# Antibody Fv design against an Alloprevotella DUF1934 domain-containing protein

Target, a DUF1934 domain-containing protein from Alloprevotella (possibly one domain of it): MQTVTIHTRLITNVGGQTEKIQNTFKGTWGIRDNRHLLSYNEADNGGPTHVLFDMARAELRRMGQVRSRMTFVERERVNSRYITPHGALPMQIHTHRYQAAMSELGGRLEVSYALFLTGSHVSDNKLLIEWEVLN

Starting Fv, numbered sequentially along each chain (H: for heavy, L: for light, target residues unprefixed): VH: EVQLVESGGGVVQPGGSLRLSCAVSGFTISSYIMHWVRQAPGKGLDWVSLIKGSRGLTYYADSVKGRFTISRDSSKNSLYLQMNSLRTEDTALYYCAKSPGVEDPLFRSILGIWGQGTMVTVSS VL: DIQMTQSPSSLSASVGDRVTITCRASQSINIFVNWYQQKPGKAPKLLIYVASTLQSGVPSRFSGSGSGTDFTLTISSLQPEDFATYYCQQGFMVNSTFGPGTKVDIK

Backbone model:
């Protein structure tokens, strides 16, 4: 497990309205069961976020006041649940593009996907995660 | 136990100022999106303002923009509304309310927990 | 701003009646409608969020439906504690707006 700086950028489009959310975290990067694991804490969510990934797929788990498991596999639809303090919603992720690249000094994960809640398409999203080794 | 308790309401003349407070217990205020919503006597609900995110980004209804300032103090776990240049149409019961998750724009306006309100009367 | 309208503005009903309240947005808001109940002298209470999802602890006689511009709150069998004013709210834009309310009274 190495200490890394993690930069996240989400561009989310809801009904033609675009919002850009950018954050920087201190976290860890390592290997677990032949896959890469990024771990960091989202202060606003009050809990850890884990990204377990390889060159073909990623699983992003948020484990705070909002809990979700988003699985990204290019051109696939994956069902899950989106859990809030108010209850749980059926969720589906439809991944359009998935791309991962890394070296011993860090890496980059790009995902474009559509989000469905309760069967309705609610947003189109581009997620970029970049990380770099600090020491 | 989660509680939101508003205070600081009162009677003030037009052009005057008041500062409303919302004391929060049972959660960390900076971890949520916090709102002010008002209701004039006998009227419907009117969204006023919100503050969100670790950076404290603020948004206002057009009717109060430039006159009202929302803020929070994490050390006191409290939300504030500074109201300046008050008008008679600002007369209302002012509620604070809480939404889930600051990073999820899909849920920022779901007002799951409300305080009891504090009354503001603007009259000569 | 997105304008929200409600119909009817008021209604009278008996215990056991099926009650339907409609809400209309001035533009598409996808599924981002929340519904609140308010009794006299009390703060509003969240009933339904994201058009159709029941808030925890809300009785199953309440249901919501709709997408786009037209939304419905239904009470399948009205109970004495359901006499209140009901508000829809768009959560689509950051500057949220509420409908004018629908008052449900005892017949």
């Amino acid at each position: 497990m190495q200490t890394v700086t993690i930069h996240t950028r989400l561009i989310t489009n809801v009904g033609g309205q675009t919002e850009k959310i950018q954050n920087t975290f201190k976290g860890t990067w390592g290997i677990r069961d032949n896959r890469h694991l990024l771990s960091y804490n989202e202060a606003d969510n009050g809990g850890p976020t884990h990204v377990l990934f390889d060159m073909a797929r990623a699983e992003l788990r948020r484990m705070g006041q909002v809990r979700s498991r988003m699985t990204f596999v290019e051109r696939e639809r994956v069902n899950s649940r989106y859990i809030t303090p108010h209850g749980a919603l059926p969720m589906q992720i439809h991944t359009h593009r998935y791309q991962a690249a890394m070296s011993e000094l860090g890496g980059r994960l790009e995902v474009s996907y559509a989000l469905f809640l309760t069967g309705s398409h609610v947003s189109d999203n581009k997620l970029l995660i970049e990380w770099e080794v600090l020491n | 136990e989660v509680q939101l308790v508003e205070s600081g309401g009162g009677v003030v003349q037009p052009g005057g100022s008041l500062r409303l407070s919302c004391a929060v217990s049972g959660f960390t205020i900076s971890s949520y999106i916090m709102h002010w919503v008002r209701q004039a006597p006998g009227k419907g609900l009117d969204w006023v303002s919100l503050i969100k995110g670790s950076r404290g980004l603020t948004y206002y209804a057009d009717s109060v923009k430039g006159r009202f300032t929302i803020s929070r103090d994490s050390s006191k776990n409290s939300l504030y509304l500074q109201m300046n240049s008050l008008r008679t149409e600002d007369t209302a019961l002012y509620y604070c309310a809480k939404s889930p998750g600051v990073e999820d724009p899909l849920f920022r306006s779901i007002l799951g927990i409300w305080g009891q309100g504090t009354m503001v009367t603007v009259s000569s | 701003d997105i304008q929200m309208t409600q119909s009817p503005s008021s209604l009278s009903a008996s215990v056991g009646d099926r009650v339907t309240i409609t809400c209309r947005a001035s533009q598409s808001i996808n599924i981002f409608v929340n519904w609140y109940q308010q009794k006299p002298g009390k703060a509003p209470k969240l009933l339904i969020y994201v058009a159709s999802t029941l808030q925890s602890g809300v009785p199953s006689r309440f249901s919501g439906s709709g997408s786009g511009t037209d939304f419905t709150l239904t009470i399948s069998s009205l109970q004495p504690e359901d006499f209140a004013t009901y508000y829809c709210q768009q959560g689509f834009m950051v500057n949220s707006t509420f409908g004018p309310g629908t008052k449900v009274d005892i017949k």

All structures and effects on binding were predicted computationally rather than measured.

## Mutant 1

For binding to the target, H:Pro100→Ser + H:Val102→Tyr was predicted to be neutral. In CDR-H3, the proline had rested against target His86, whereas serine only grazed Pro85 and His86. H:Ile110 settled against His86, possibly compensating. Neither valine nor tyrosine at H:102 held a steady contact. The starting design remained the parent sequence.

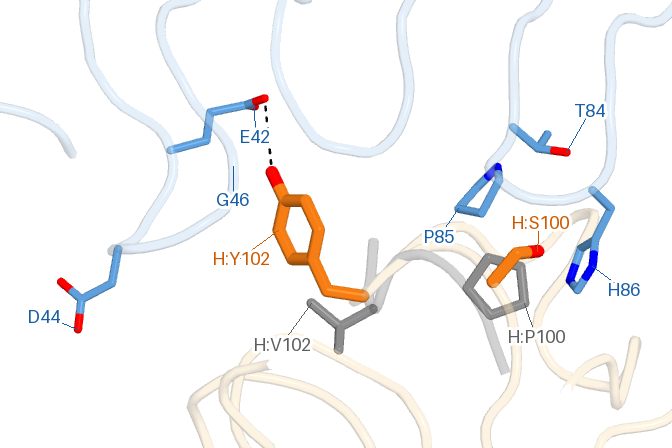
H:Pro100→Ser + H:Val102→Tyr near target Asp44, Pro85 and His86, with old side chains gray, new ones orange and target residues blue. Throughout, dashed lines are the polar contacts of just the one model drawn; the description keeps to bonds found in a majority of the models.

## Mutant 2

In the model, H:Ile110→Val + L:Met93→Ile was inconsequential for binding. The shorter valine lost a faint touch on His86, while isoleucine in CDR-L3 lay more firmly against Gln17 than methionine had. L:Asn30 lost its packing against Val122. These small changes may have offset one another, and neither substitution was kept.

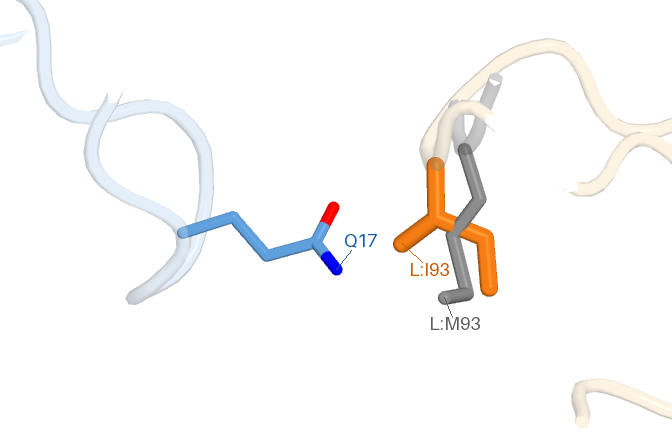
L:Met93→Ile beside target Gln17.

## Mutant 3

Judged against the parent sequence, H:Leu106→Ile + L:Gln55→Glu conferred improved predicted binding. Leucine had contacted Val122; isoleucine met Leu117 instead, and neighbouring H:Phe107 gained contact with Thr84. Branching closer to the backbone may have suited this hydrophobic patch. In CDR-L2, glutamate kept glutamine's hydrogen bond and packing with His86, adding a charge that could favor that bond. Their separate contributions were unknown, and both were carried forward.

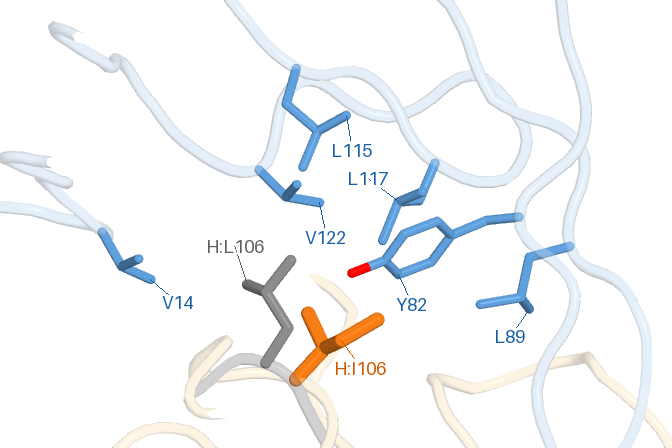
H:Leu106→Ile among target Tyr82, Leu115, Leu117 and Val122.

## Mutant 4

H:Phe107→Gln + H:Gly112→Ser greatly weakened predicted affinity. The phenyl ring had lain against Tyr82 and Thr84, but glutamine retained only Thr84, plausibly because a polar amide was a poor replacement for aromatic packing. Serine, like glycine, only brushed His86. The light chain also lost the contacts of L:Phe32 with Val14 and L:Tyr49 with Leu89. The mutant was discarded.

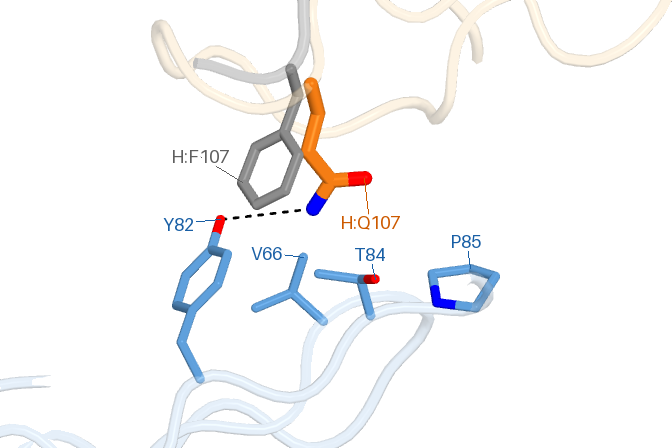
H:Phe107→Gln with target Val66, Tyr82, Thr84 and Pro85.

## Mutant 5

With H:Pro105→Leu + L:Phe32→Trp, computed affinity stayed flat. Proline had skimmed Thr12 and Glu19, while leucine pressed against both and against Val14. In CDR-L1, tryptophan preserved phenylalanine's contacts with Val14 and Val122 and added Leu117. The contacts did not explain why this extra packing brought no gain. The parent sequence was retained.

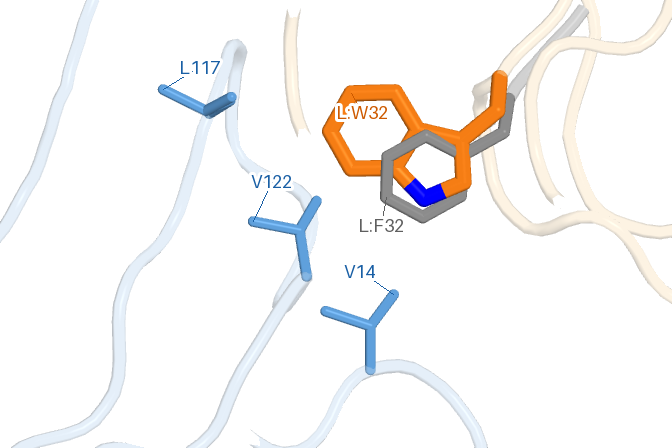
L:Phe32→Trp with target Val14, Leu117 and Val122.

## Mutant 6

For binding to the target, H:Gly112→Leu + L:Tyr49→Phe was modelled as neutral. Without its hydroxyl, framework residue L:49 lost its hydrogen bonds to the backbone of His86 and Gly87. Its ring stayed against His86 but left Leu89. Leucine packed against His86, which glycine had hardly reached, perhaps balancing those losses. Neither substitution was adopted.

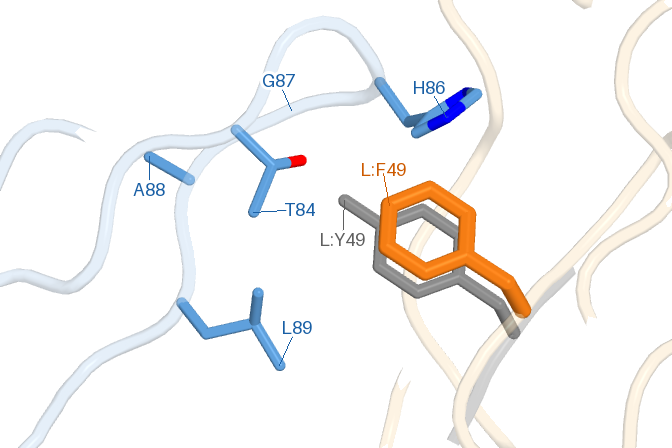
L:Tyr49→Phe beside target His86, Gly87 and Leu89.

## Mutant 7

Compared with the parent sequence, H:Ile106→Leu + L:Asn30→Glu conferred sharply diminished predicted binding. Isoleucine had contacted Leu117, and asparagine had hydrogen-bonded to the His121 backbone. The mutant could not be placed reliably on the target, so its contacts were unknown. Glutamate's side chain lacks asparagine's hydrogen-bond donor, a possible liability, but its effect was not separated from the return to leucine. Both were dropped.

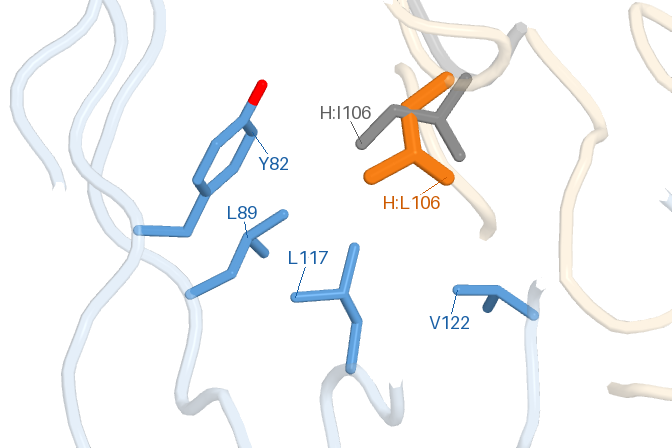
H:Ile106→Leu with target Tyr82, Leu89, Leu117 and Val122.

## Mutant 8

H:Gly101→Ile + H:Arg108→Gln weakened modelled affinity. Arginine's salt bridge to Glu19 became a hydrogen bond from uncharged glutamine. Glycine had lightly touched Asp44 and Gln65, and the bulkier isoleucine only grazed Gln65 and Val66. The Fv shifted: H:Ile106 gained Leu115, but H:Tyr32 lost packing with Gln65, and L:Ile31 with Ser120 and Val122. Lost charge pairing or reduced loop flexibility could have contributed. The parent sequence stood.

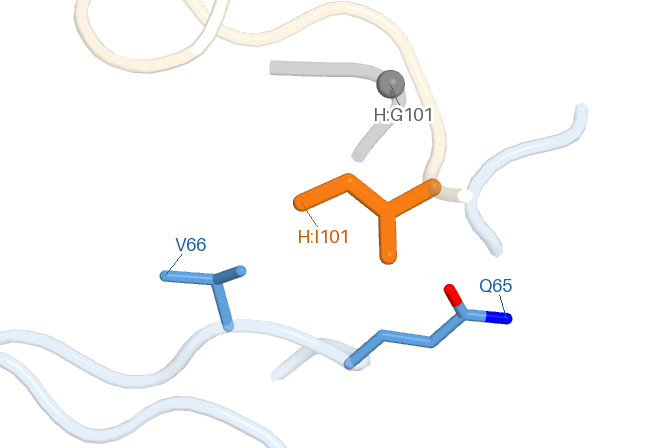
H:Gly101→Ile near target Gln65 and Val66.

## Mutant 9

With H:Val102→Pro + L:Met93→Arg, predicted affinity went up. In the parent sequence, valine had contacted Val66; proline also reached Asn45 and Arg62, and its ring may have steadied CDR-H3. Arginine lay along Gln17 as methionine had, while its polar tip allowed an added hydrogen bond. H:Phe107 gained Val66, although H:Pro100 came off His86, and L:Tyr49 and L:Thr53 came off Leu89. The gain belonged to the pair, and both entered the parent sequence.

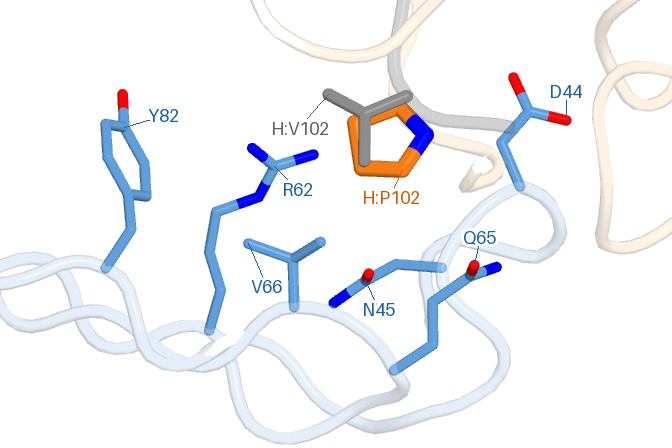
H:Val102→Pro among target Asn45, Arg62 and Val66.

## Mutant 10

Computed affinity fell steeply with H:Ile106→Val + H:Phe107→His. Isoleucine had packed against Tyr82 and Leu117, and phenylalanine against Val66, Tyr82 and Thr84. No dependable arrangement of the mutant complex emerged. Shortening one side chain while making its neighbour more polar may have undermined the hydrophobic centre of the interface. Neither was kept.

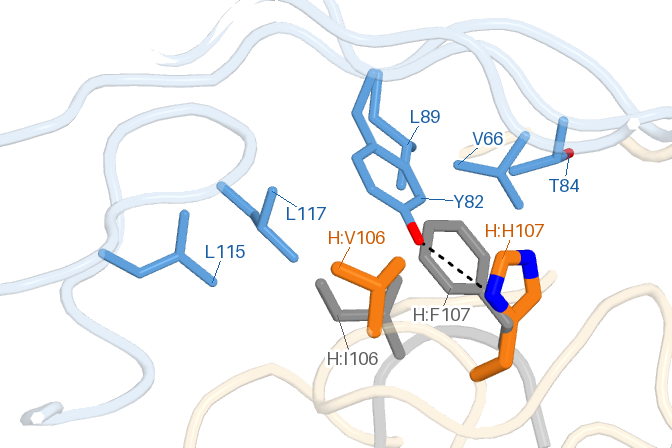
H:Ile106→Val + H:Phe107→His with target Val66, Tyr82, Thr84 and Leu117.

## Mutant 11

For binding to the target, H:Gly101→Gln + H:Ile106→Met was predicted to be detrimental. Glutamine preserved glycine's backbone hydrogen bond to Gln65 and added contact with Asp44. Methionine traded Tyr82 and Leu117 for Leu115, and H:Phe107 lost Val66. A poorer hydrophobic fit may have outweighed the gains, which included H:Pro100 against His86 and a hydrogen bond from H:Asp104 to Tyr82. The parent sequence was unchanged.

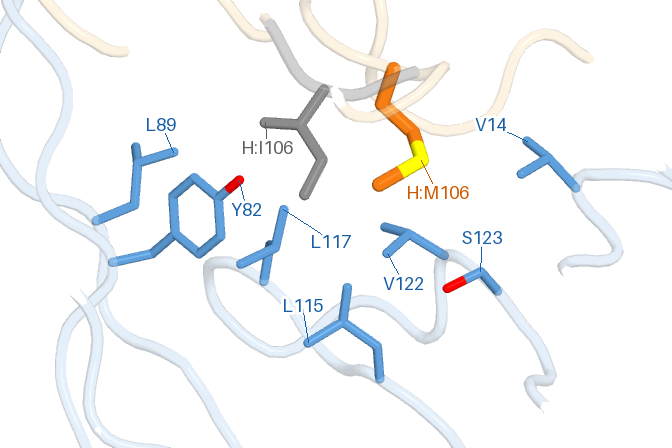
H:Ile106→Met among target Tyr82, Leu115 and Leu117.

## Mutant 12

H:Gly101→Asn + L:Tyr49→Lys was very harmful to modelled binding. The glycine backbone had bonded to Gln65, while tyrosine had rested on His86 and bonded to the backbone of His86 and Gly87. The mutant's placement was too uncertain to assign contacts. Replacing that ring with a flexible, charged chain, restricting the heavy-chain loop, or both could have been responsible. The pair was rejected.

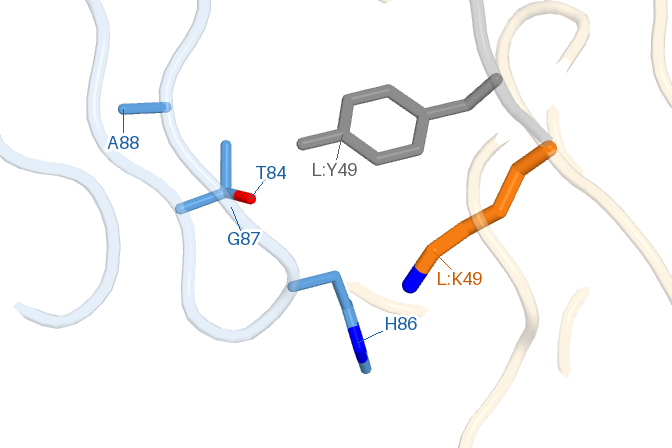
L:Tyr49→Lys with target Thr84, His86, Gly87 and Ala88.

## Mutant 13

Judged against the parent sequence, H:Glu103→Gly + L:Val94→Tyr conferred improved binding in the prediction. Glutamate had touched Ile21 but sat close to the similarly charged Asp44; glycine made no steady contact and presumably relieved that repulsion. In CDR-L3, valine had scarcely reached Glu19, whereas the longer tyrosine packed against it and formed a hydrogen bond.

Elsewhere, H:Ser31 gained packing with Asp44, H:Pro100 returned to His86, and H:Asp104 bonded to Tyr82, while heavy-chain backbone hydrogen bonds to Asp44 and Gln65 were lost. Neither substitution was tested alone, and both were carried forward.

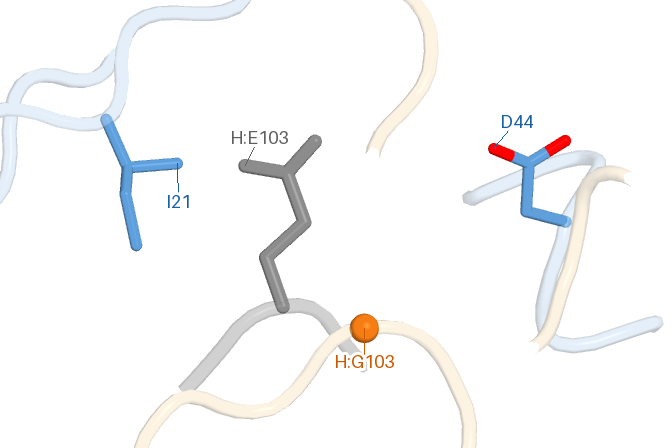
H:Glu103→Gly near target Ile21 and Asp44.

## Mutant 14

L:Phe32→Leu + L:Gly91→Ser weakened expected affinity. Phenylalanine had spanned Val14 and Val122, but leucine only brushed Val14, suggesting that it was too small to bridge the two valines. Neither glycine nor serine at L:91 held a target contact, although an indirect effect remained possible. The mutant was set aside.

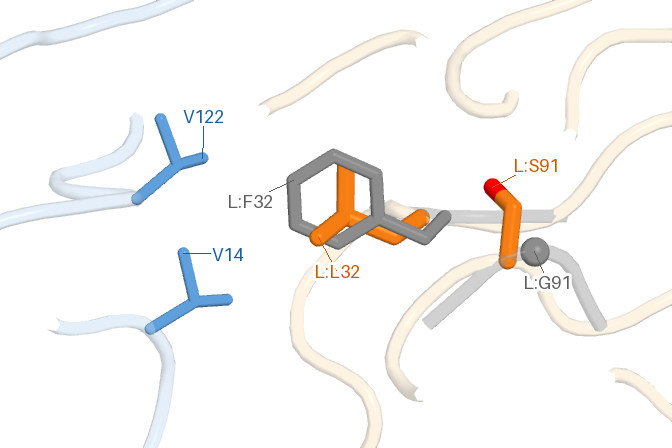
L:Phe32→Leu + L:Gly91→Ser with target Val14 and Val122.

## Mutant 15

With H:Gly101→Phe + L:Asn30→Lys, predicted affinity went down. Glycine had no steady contact in this parent sequence, while phenylalanine reached Thr84 and His86. Lysine kept asparagine's bond to the His121 backbone and added one to its side chain. Other CDR-H3 residues gained contacts too, but L:Phe32 lost Val14, L:Ser56 lost its backbone bond with His86, and L:Arg93 lost its bond to the Val14 backbone. The larger side chains may have disturbed the seating of the light chain. Neither was retained.

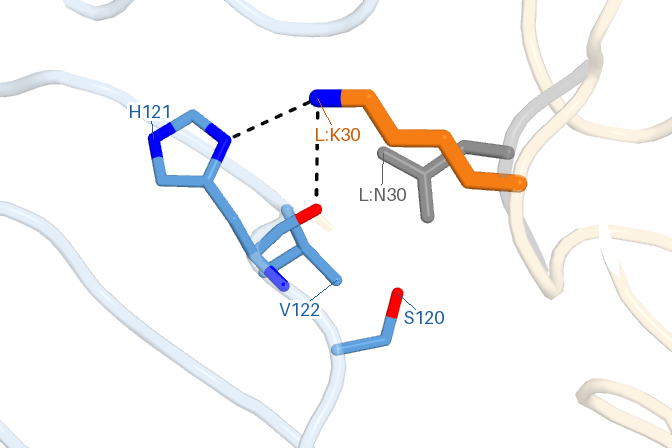
L:Asn30→Lys beside target Ser120, His121 and Val122.

## Final design

The best design overall was mutant 13: VH: EVQLVESGGGVVQPGGSLRLSCAVSGFTISSYIMHWVRQAPGKGLDWVSLIKGSRGLTYYADSVKGRFTISRDSSKNSLYLQMNSLRTEDTALYYCAKSPGPGDPIFRSILGIWGQGTMVTVSS VL: DIQMTQSPSSLSASVGDRVTITCRASQSINIFVNWYQQKPGKAPKLLIYVASTLESGVPSRFSGSGSGTDFTLTISSLQPEDFATYYCQQGFRYNSTFGPGTKVDIK

It carried H:Val102→Pro + H:Glu103→Gly + H:Leu106→Ile + L:Gln55→Glu + L:Met93→Arg + L:Val94→Tyr. Its predicted binding was far better than that of the starting Fv, and its interface was modelled with moderate confidence.

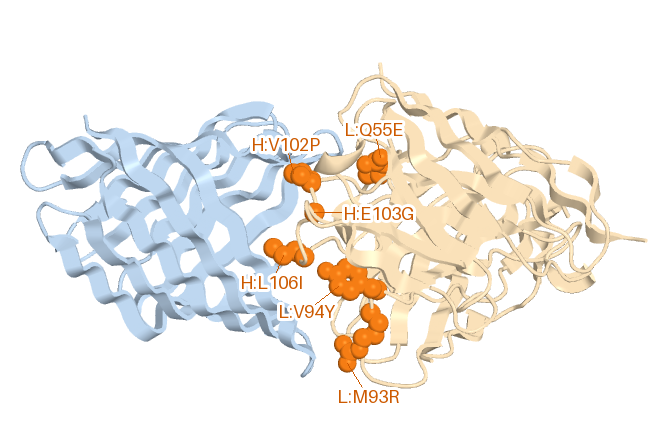
The whole final complex, with the target pale blue, the binder pale orange and side chains that differ from the start as orange spheres.

## What the predictions favored

Because substitutions came in pairs, preferences at single positions were inferences. The predictions favored a hydrophobic centre, with isoleucine at H:106 against Leu115 and Leu117, and phenylalanine at H:107 against Tyr82 and Leu89. Beside it, an aromatic residue at L:32, either phenylalanine or tryptophan, spanned Val14 and Val122. The preferred CDR-H3 had glycine at H:101, proline at H:102 against Asn45 and Val66, and uncharged glycine at H:103.

Around that centre, the favored side chains were polar partners for the target: H:Asp104 for Arg62 and Tyr82, L:Glu55 for His86, L:Asn30 for the His121 backbone, L:Arg93 for Gln17, and H:Lys52 and L:Tyr94 for Glu19. Arginine at H:108 and an aromatic ring at L:49 also appeared worth preserving.

The predictions argued against smaller or more polar residues at H:106 and H:107, methionine at H:106, leucine at L:32, a charge at L:30 or L:49, and an acidic side chain near Asp44. Every mutant that replaced H:Gly101 fared worse, even when it made new contacts, so added contacts alone were a poor guide to predicted affinity.